# Reading a nanobody interface with sugar fermentation stimulation protein B

The starting design is a 122-residue nanobody that sets all three CDR loops against helices and loops of sugar fermentation stimulation protein B (Ner-like protein) from Enterobacterales. The structures and binding effects described here come from computation, not measurement.

Target sequence: MNNVRNDWHQADIIAALRKRGTTLAAVSREAGLSSSTLANTLSRPWPKGEWIIANYLEIYPSEIWPSCYFDS

Starting nanobody: QVQLVESGGGSAQPGGSLRLSCAVSGSIDSITSMGWFRQAPGKQRELVARIIIKVDFINYADSVKGRFTISRDNGWNTVYLQSNSLKPEDSAVYYCNVKVKFRGLTRLYKYWGQGTQVTVSS

Predicted starting complex, target first:
Amino acid sequence: MNNVRNDWHQADIIAALRKRGTTLAAVSREAGLSSSTLANTLSRPWPKGEWIIANYLEIYPSEIWPSCYFDS
Amino acid sequence: QVQLVESGGGSAQPGGSLRLSCAVSGSIDSITSMGWFRQAPGKQRELVARIIIKVDFINYADSVKGRFTISRDNGWNTVYLQSNSLKPEDSAVYYCNVKVKFRGLTRLYKYWGQGTQVTVSS
Repeated sequence: MNNVRNDWHQADIIAALRKRGTTLAAVSREAGLSSSTLANTLSRPWPKGEWIIANYLEIYPSEIWPSCYFDS
Repeated sequence: QVQLVESGGGSAQPGGSLRLSCAVSGSIDSITSMGWFRQAPGKQRELVARIIIKVDFINYADSVKGRFTISRDNGWNTVYLQSNSLKPEDSAVYYCNVKVKFRGLTRLYKYWGQGTQVTVSS
């Protein structure tokens, strides 16, 4: 069976943002989006939202969502 | 080693324009975001404009929307801030900020320019 690296759990993403002194809603608002818009990134693929979150976490999106980086 | 070279600052009259430039050089895999921040005396450094490169997502501070435009060169590591309709309130030190990725690493590293003064006469 495959030992594929799993995507971060939603709770881990939220916690990482809080450790940086912000929230998902605050990041969404600073990006000019509604407070809830980035939540879509946590539930389904959305490259723009993924890059916004990854930019705030200062890591490449492939670290957070490995599954999205195995496509062709 | 990454270097940022800022230029284009200086003095302007109210209603005038300045174009800021920031050239990024060094051994990097890619730039993931580029932006401009500013800090006036006695105030906190604030975001002015940012581009997230891969998805071409741009956001501006409310105080500059419609007056400032961020852009970059294709294939070159240079970001610009076209600052139009300048006001005395825009006077500040402007800092270029970039986040970069190095080959083989997933952590992004952020770098700041030394700052360039913009002064709009009152």

Numbering runs sequentially along each chain, not by an antibody scheme. In CDR1, T32 lies against target W51 and Y60, while S33 hydrogen-bonds to target N55. In CDR2, I52, K54, V55 and F57 cover a patch around target K48, W51 and I52. CDR3 pairs backbone to backbone with target E58 and Y60, through L108 and T106 respectively.

Each candidate mutates the parent sequence, meaning the best nanobody so far.

## 1. N59→F and K110→N

Do N59→F in CDR2 and K110→N in CDR3 favour or disfavour binding? They are predicted to favour it, and both enter the parent sequence.

Position 59 trades a hydrogen bond to the backbone of target E30 for a ring resting against E30 and A31. Position 110 swaps its salt bridge with target E58 for a hydrogen bond. Elsewhere, binder K101 gains a salt bridge to target D71, while binder R50 loses one to target E30. Added nonpolar burial may help, but neither mutation can be credited alone.

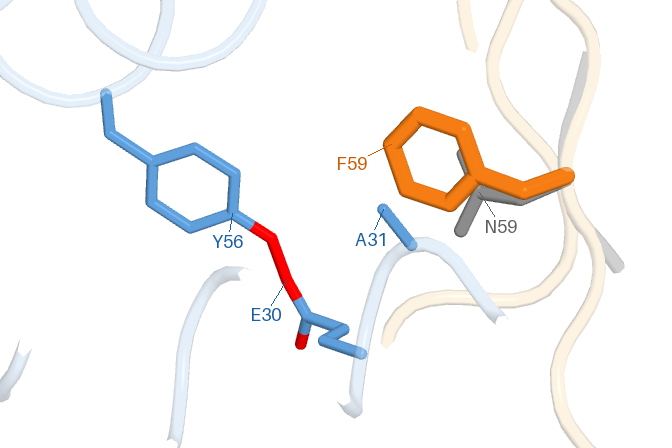
N59→F, with the old side chain gray, the new one orange, and target E30, A31 and Y56 blue. In every panel, a dashed line is a polar contact in that particular model; the text follows the consensus of the predictions, so the two can differ.

## 2. T32→L and L108→I

Should you expect T32→L and L108→I to leave binding intact, or change it? Expect a change, much for the worse.

In the parent sequence, T32 meets target W51 and Y60, and L108 lies along target E58, I59 and Y60. The candidate cannot be placed reliably. Leucine might crowd the aromatic rings, or isoleucine's branching might disturb the backbone pairing.

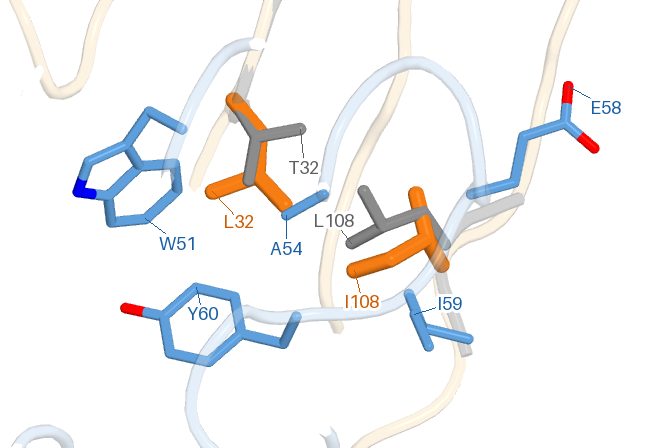
T32→L and L108→I, laid onto the earlier design's pose, with target W51, A54, E58, I59 and Y60.

## 3. S33→E

Does S33→E in CDR1 improve recognition of the target? No, predicted recognition worsens.

Serine hydrogen-bonds to target N55, whereas glutamate only grazes it. Binder K99 also loses its salt bridge to target E58. A long, charged side chain seems ill suited to a spot where a short hydroxyl already reaches its partner.

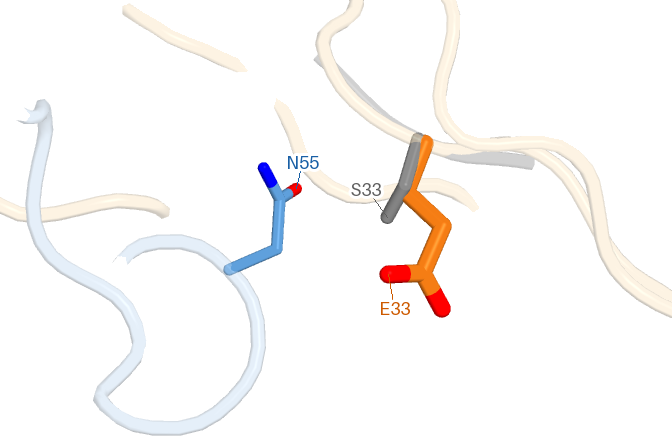
S33→E beside target N55.

## 4. V55→I and N110→Y

Are V55→I and N110→Y likely to strengthen binding? No, they are predicted to weaken it greatly.

Binder V55 nestles against target P47, K48 and W51, and binder N110 hydrogen-bonds to target E58. Both replacements are larger, so crowding is plausible at either site, but no dependable arrangement emerges to show it.

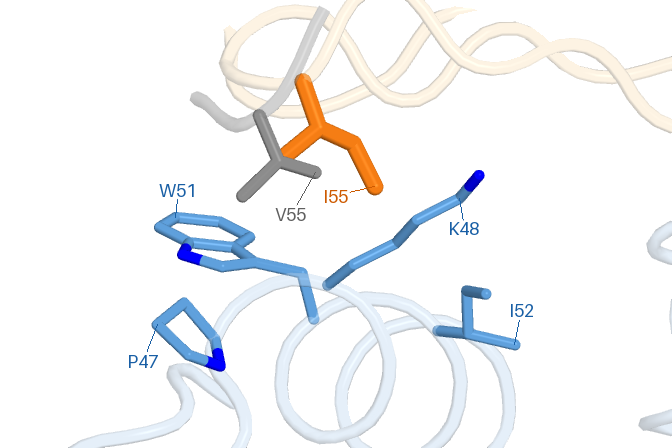
V55→I among target P47, K48, W51 and I52.

## 5. S30→I

After S30→I in CDR1, does the nanobody attach better than before? Yes, it is modelled to attach better, and I30 joins the parent sequence.

Serine has no lasting contact here, while isoleucine reaches target Y60. A hydrophobic side chain covering more of that ring is a reasonable explanation. Binder K99 also settles against target E58.

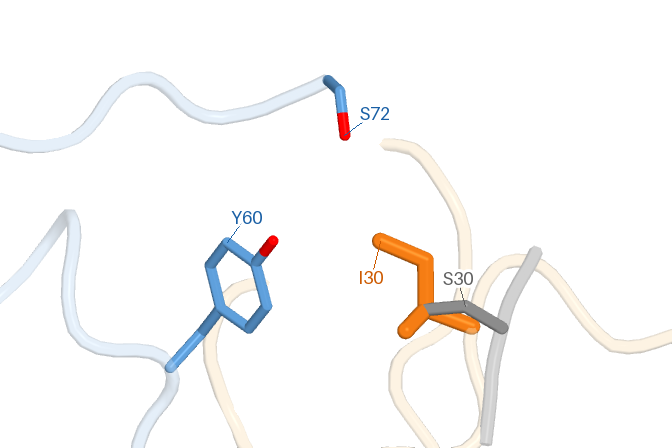
S30→I near target Y60 and S72.

## 6. V55→F and K99→L

Do V55→F and K99→L favour or disfavour binding? They strongly disfavour it in the prediction.

Phenylalanine puts a bulky ring where valine fits against target P47, K48 and W51. Leucine removes the charge that pairs binder K99 with target E58. Either could be costly, and the modelled complex is too uncertain to separate them.

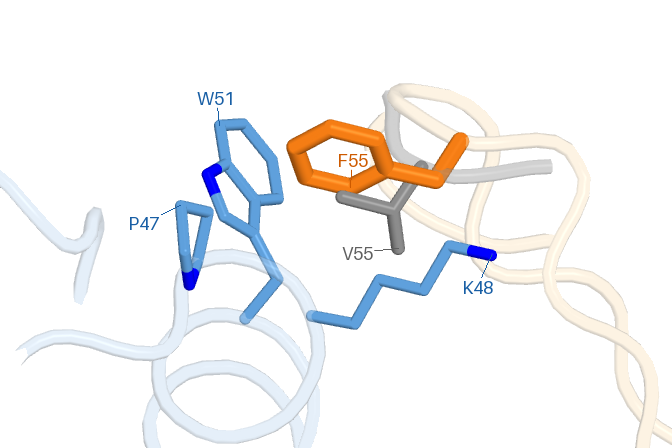
V55→F with target P47, K48 and W51.

## 7. I30→P and G104→M

Would you expect I30→P and G104→M to preserve binding, or alter it? Computed binding changes sharply for the worse.

Proline gives up the contact with target Y60, and methionine loses glycine's faint touch on target D71. Proline also restricts the backbone, while replacing glycine removes flexibility, so the shape of either loop may suffer.

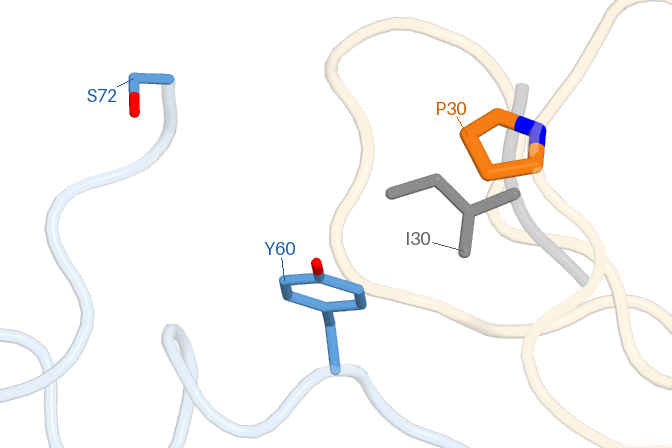
I30→P near target Y60 and S72.

## 8. I30→P and G104→N

Does I30→P improve recognition when paired with G104→N? No, predicted recognition is again far worse.

Neither new residue holds a steady contact, and position 30 again leaves target Y60. A similar result with nonpolar and polar residues at 104 casts suspicion on the shared proline, although both candidates also remove the glycine.

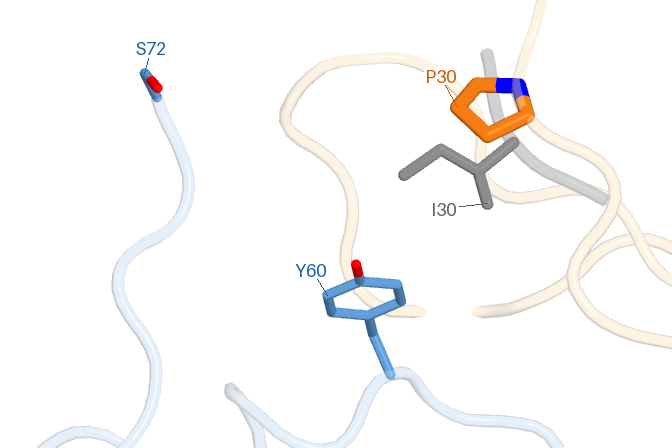
I30→P in this candidate, with target Y60 and S72.

## 9. K101→N

Is K101→N in CDR3 likely to strengthen binding? No, a large weakening is predicted.

Lysine lays its chain against target Y60 and forms a salt bridge with target D71. Short, neutral asparagine probably cannot fill that double role, though the candidate yields no trustworthy placement to inspect.

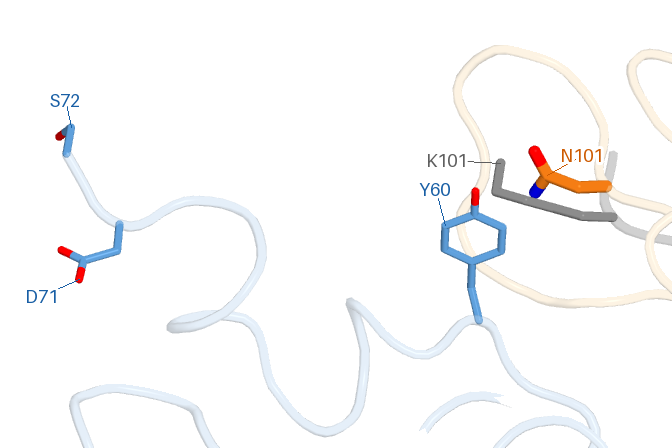
K101→N with target Y60, D71 and S72.

## 10. V55→I and N110→T

With V55→I and N110→T, does the nanobody attach better? No, it is predicted to attach less well.

Threonine keeps the hydrogen bond to target E58. Isoleucine still meets target K48 and W51 but loses P47, suggesting a poorer fit. The decline is milder than in candidate 4, which hints that tyrosine at 110 adds harm there, although the parent sequences differ.

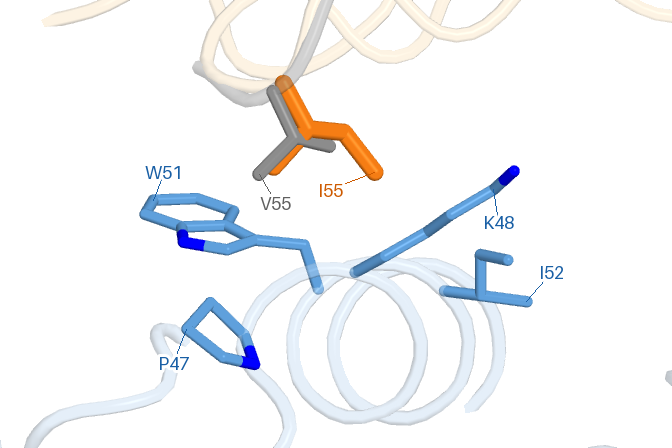
V55→I in this candidate, with target P47, K48, W51 and I52.

## 11. D29→S and G104→N

Do D29→S and G104→N favour or disfavour binding? By prediction they do neither, so the parent sequence stays.

Binder N104 gains a backbone hydrogen bond with target S72, while position 29 loses its slight contact there and binder I30 slips off target Y60. Gains and losses may cancel. Since N104 is tolerated here, proline becomes the likelier culprit in candidate 8, perhaps through loop shape as well as lost contact.

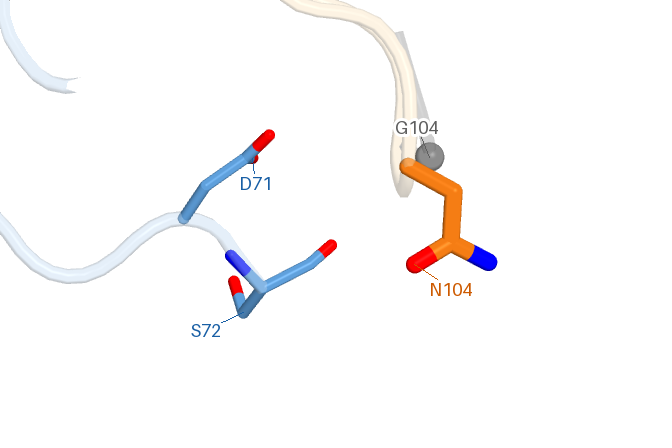
G104→N beside target D71 and S72.

## 12. I52→F

Should you expect I52→F in CDR2 to leave binding intact, or change it? Expect it to become much worse.

In the parent sequence, this isoleucine rests against target W51 and N55. Phenylalanine meets target I52 and N55 instead, and the salt bridge from binder K101 to target D71 disappears. The larger ring may shift the nanobody's seating enough to affect another loop.

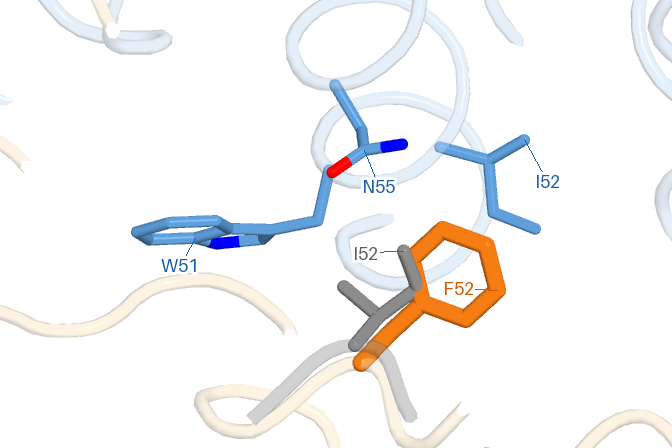
Binder I52→F with target W51, I52 and N55.

## 13. F59→I and N110→Y

Do F59→I and N110→Y confer improved recognition? No, modelled recognition falls steeply.

The mutations remove the ring lying on target E30 and A31 and enlarge a hydrogen-bond partner of target E58. No reliable complex results. Tyrosine at 110 again accompanies a large decline, but here too it is not tested alone.

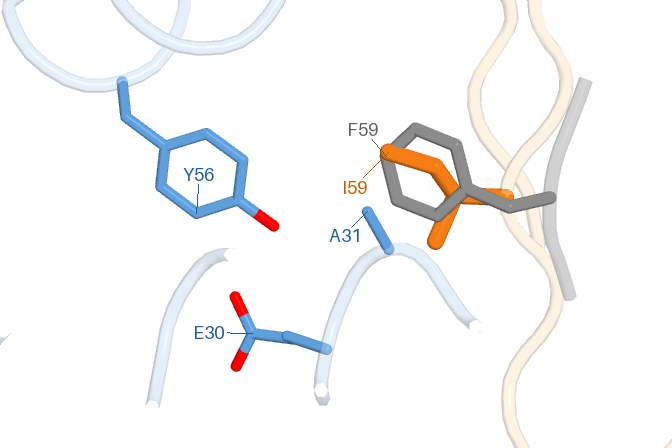
F59→I with target E30, A31 and Y56.

## 14. V55→L

Is V55→L likely to strengthen binding? No, it is predicted to weaken it severely.

Leucine is only one carbon larger, but it branches farther from the backbone, and the candidate finds no convincing position on the target. The surface formed by target P47, K48 and W51 appears to select for shape as well as hydrophobicity.

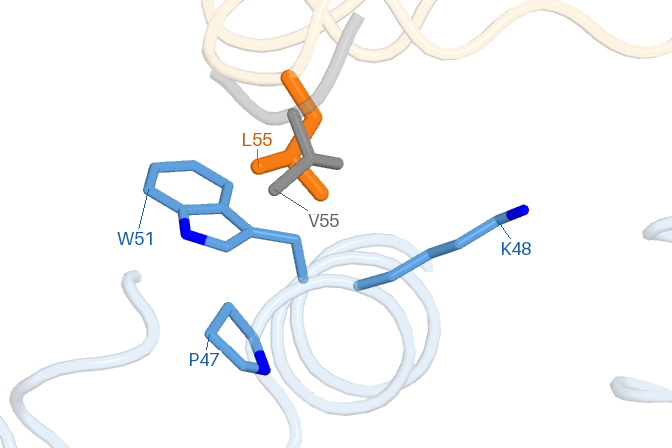
V55→L with target P47, K48 and W51.

## 15. K54→P and L105→S

After K54→P and L105→S, does the nanobody attach better? No, predicted attachment is about as before, and neither mutation is kept.

Proline touches target W51 as lysine does, so the charge seems dispensable. Serine, like leucine, merely brushes target D71, leaving little to gain or lose.

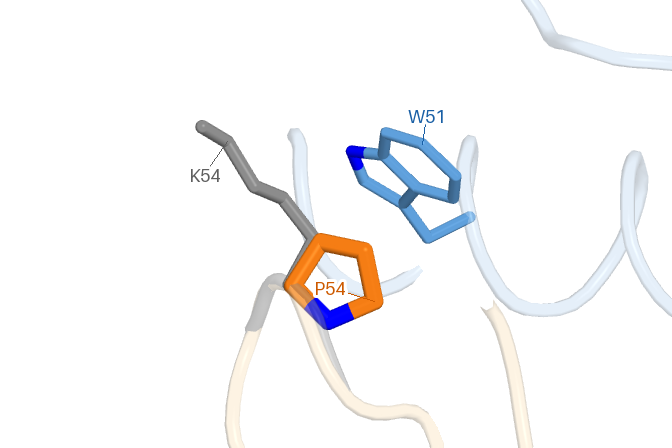
K54→P beside target W51.

## 16. K101→T

Does K101→T favour or disfavour binding? It is computed to disfavour it strongly.

Threonine retains contact with target Y60 but loses the salt bridge to target D71, and binder K99 sits less closely against target E58. Together with K101→N, this suggests that lysine's reach and positive charge matter beyond simply touching the ring.

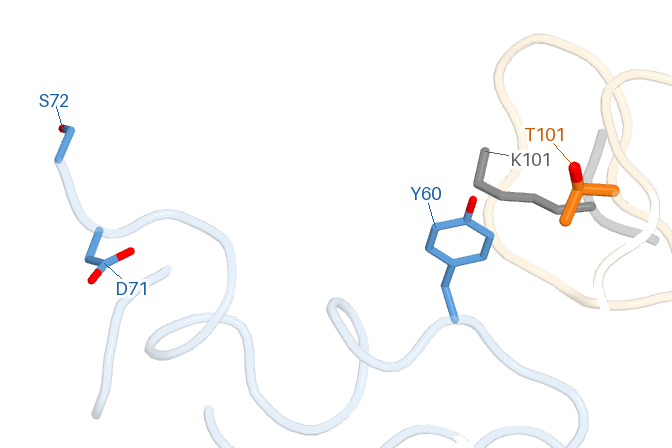
K101→T with target Y60, D71 and S72.

## What this target wants from a binder

The best design is candidate 5, carrying S30→I, N59→F and K110→N. Its predicted binding is far better than the starting design's, with moderate confidence in the modelled interface.

Final nanobody: QVQLVESGGGSAQPGGSLRLSCAVSGSIDIITSMGWFRQAPGKQRELVARIIIKVDFIFYADSVKGRFTISRDNGWNTVYLQSNSLKPEDSAVYYCNVKVKFRGLTRLYNYWGQGTQVTVSS

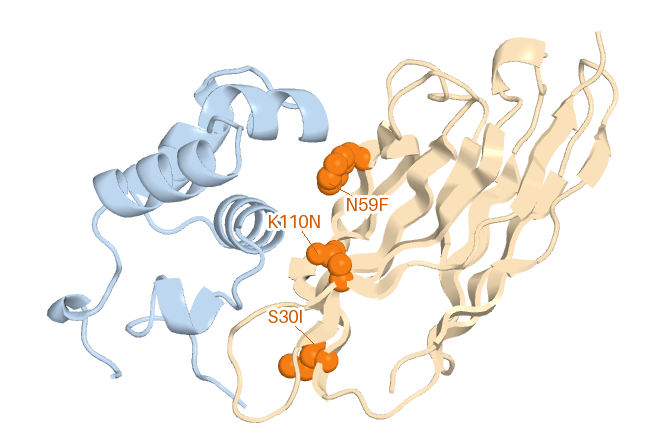
The final complex, target pale blue and binder pale orange, with side chains that differ from the start as orange spheres.

Around target W51, the predictions favour compact, branched hydrophobic residues, namely binder I52 and V55, with small, polar S33 bonding to target N55. They favour covering target Y60 with binder I30 alongside T32. An aromatic residue at binder 59, over target E30 and A31, is favoured jointly with asparagine at 110, beside target E58.

In CDR3, the predictions favour a long, positive side chain at 101 to reach target D71. The best design also keeps binder K99 paired with target E58, and the backbone bonds made by binder T106 and L108.

Binder positions 29, 54, 104 and 105 tolerate some paired changes, without predicted gain. The predictions argue against extra bulk at 52 or 55, glutamate at 33 and short neutral residues at 101. Less directly, they also argue against proline at 30 and tyrosine at 110.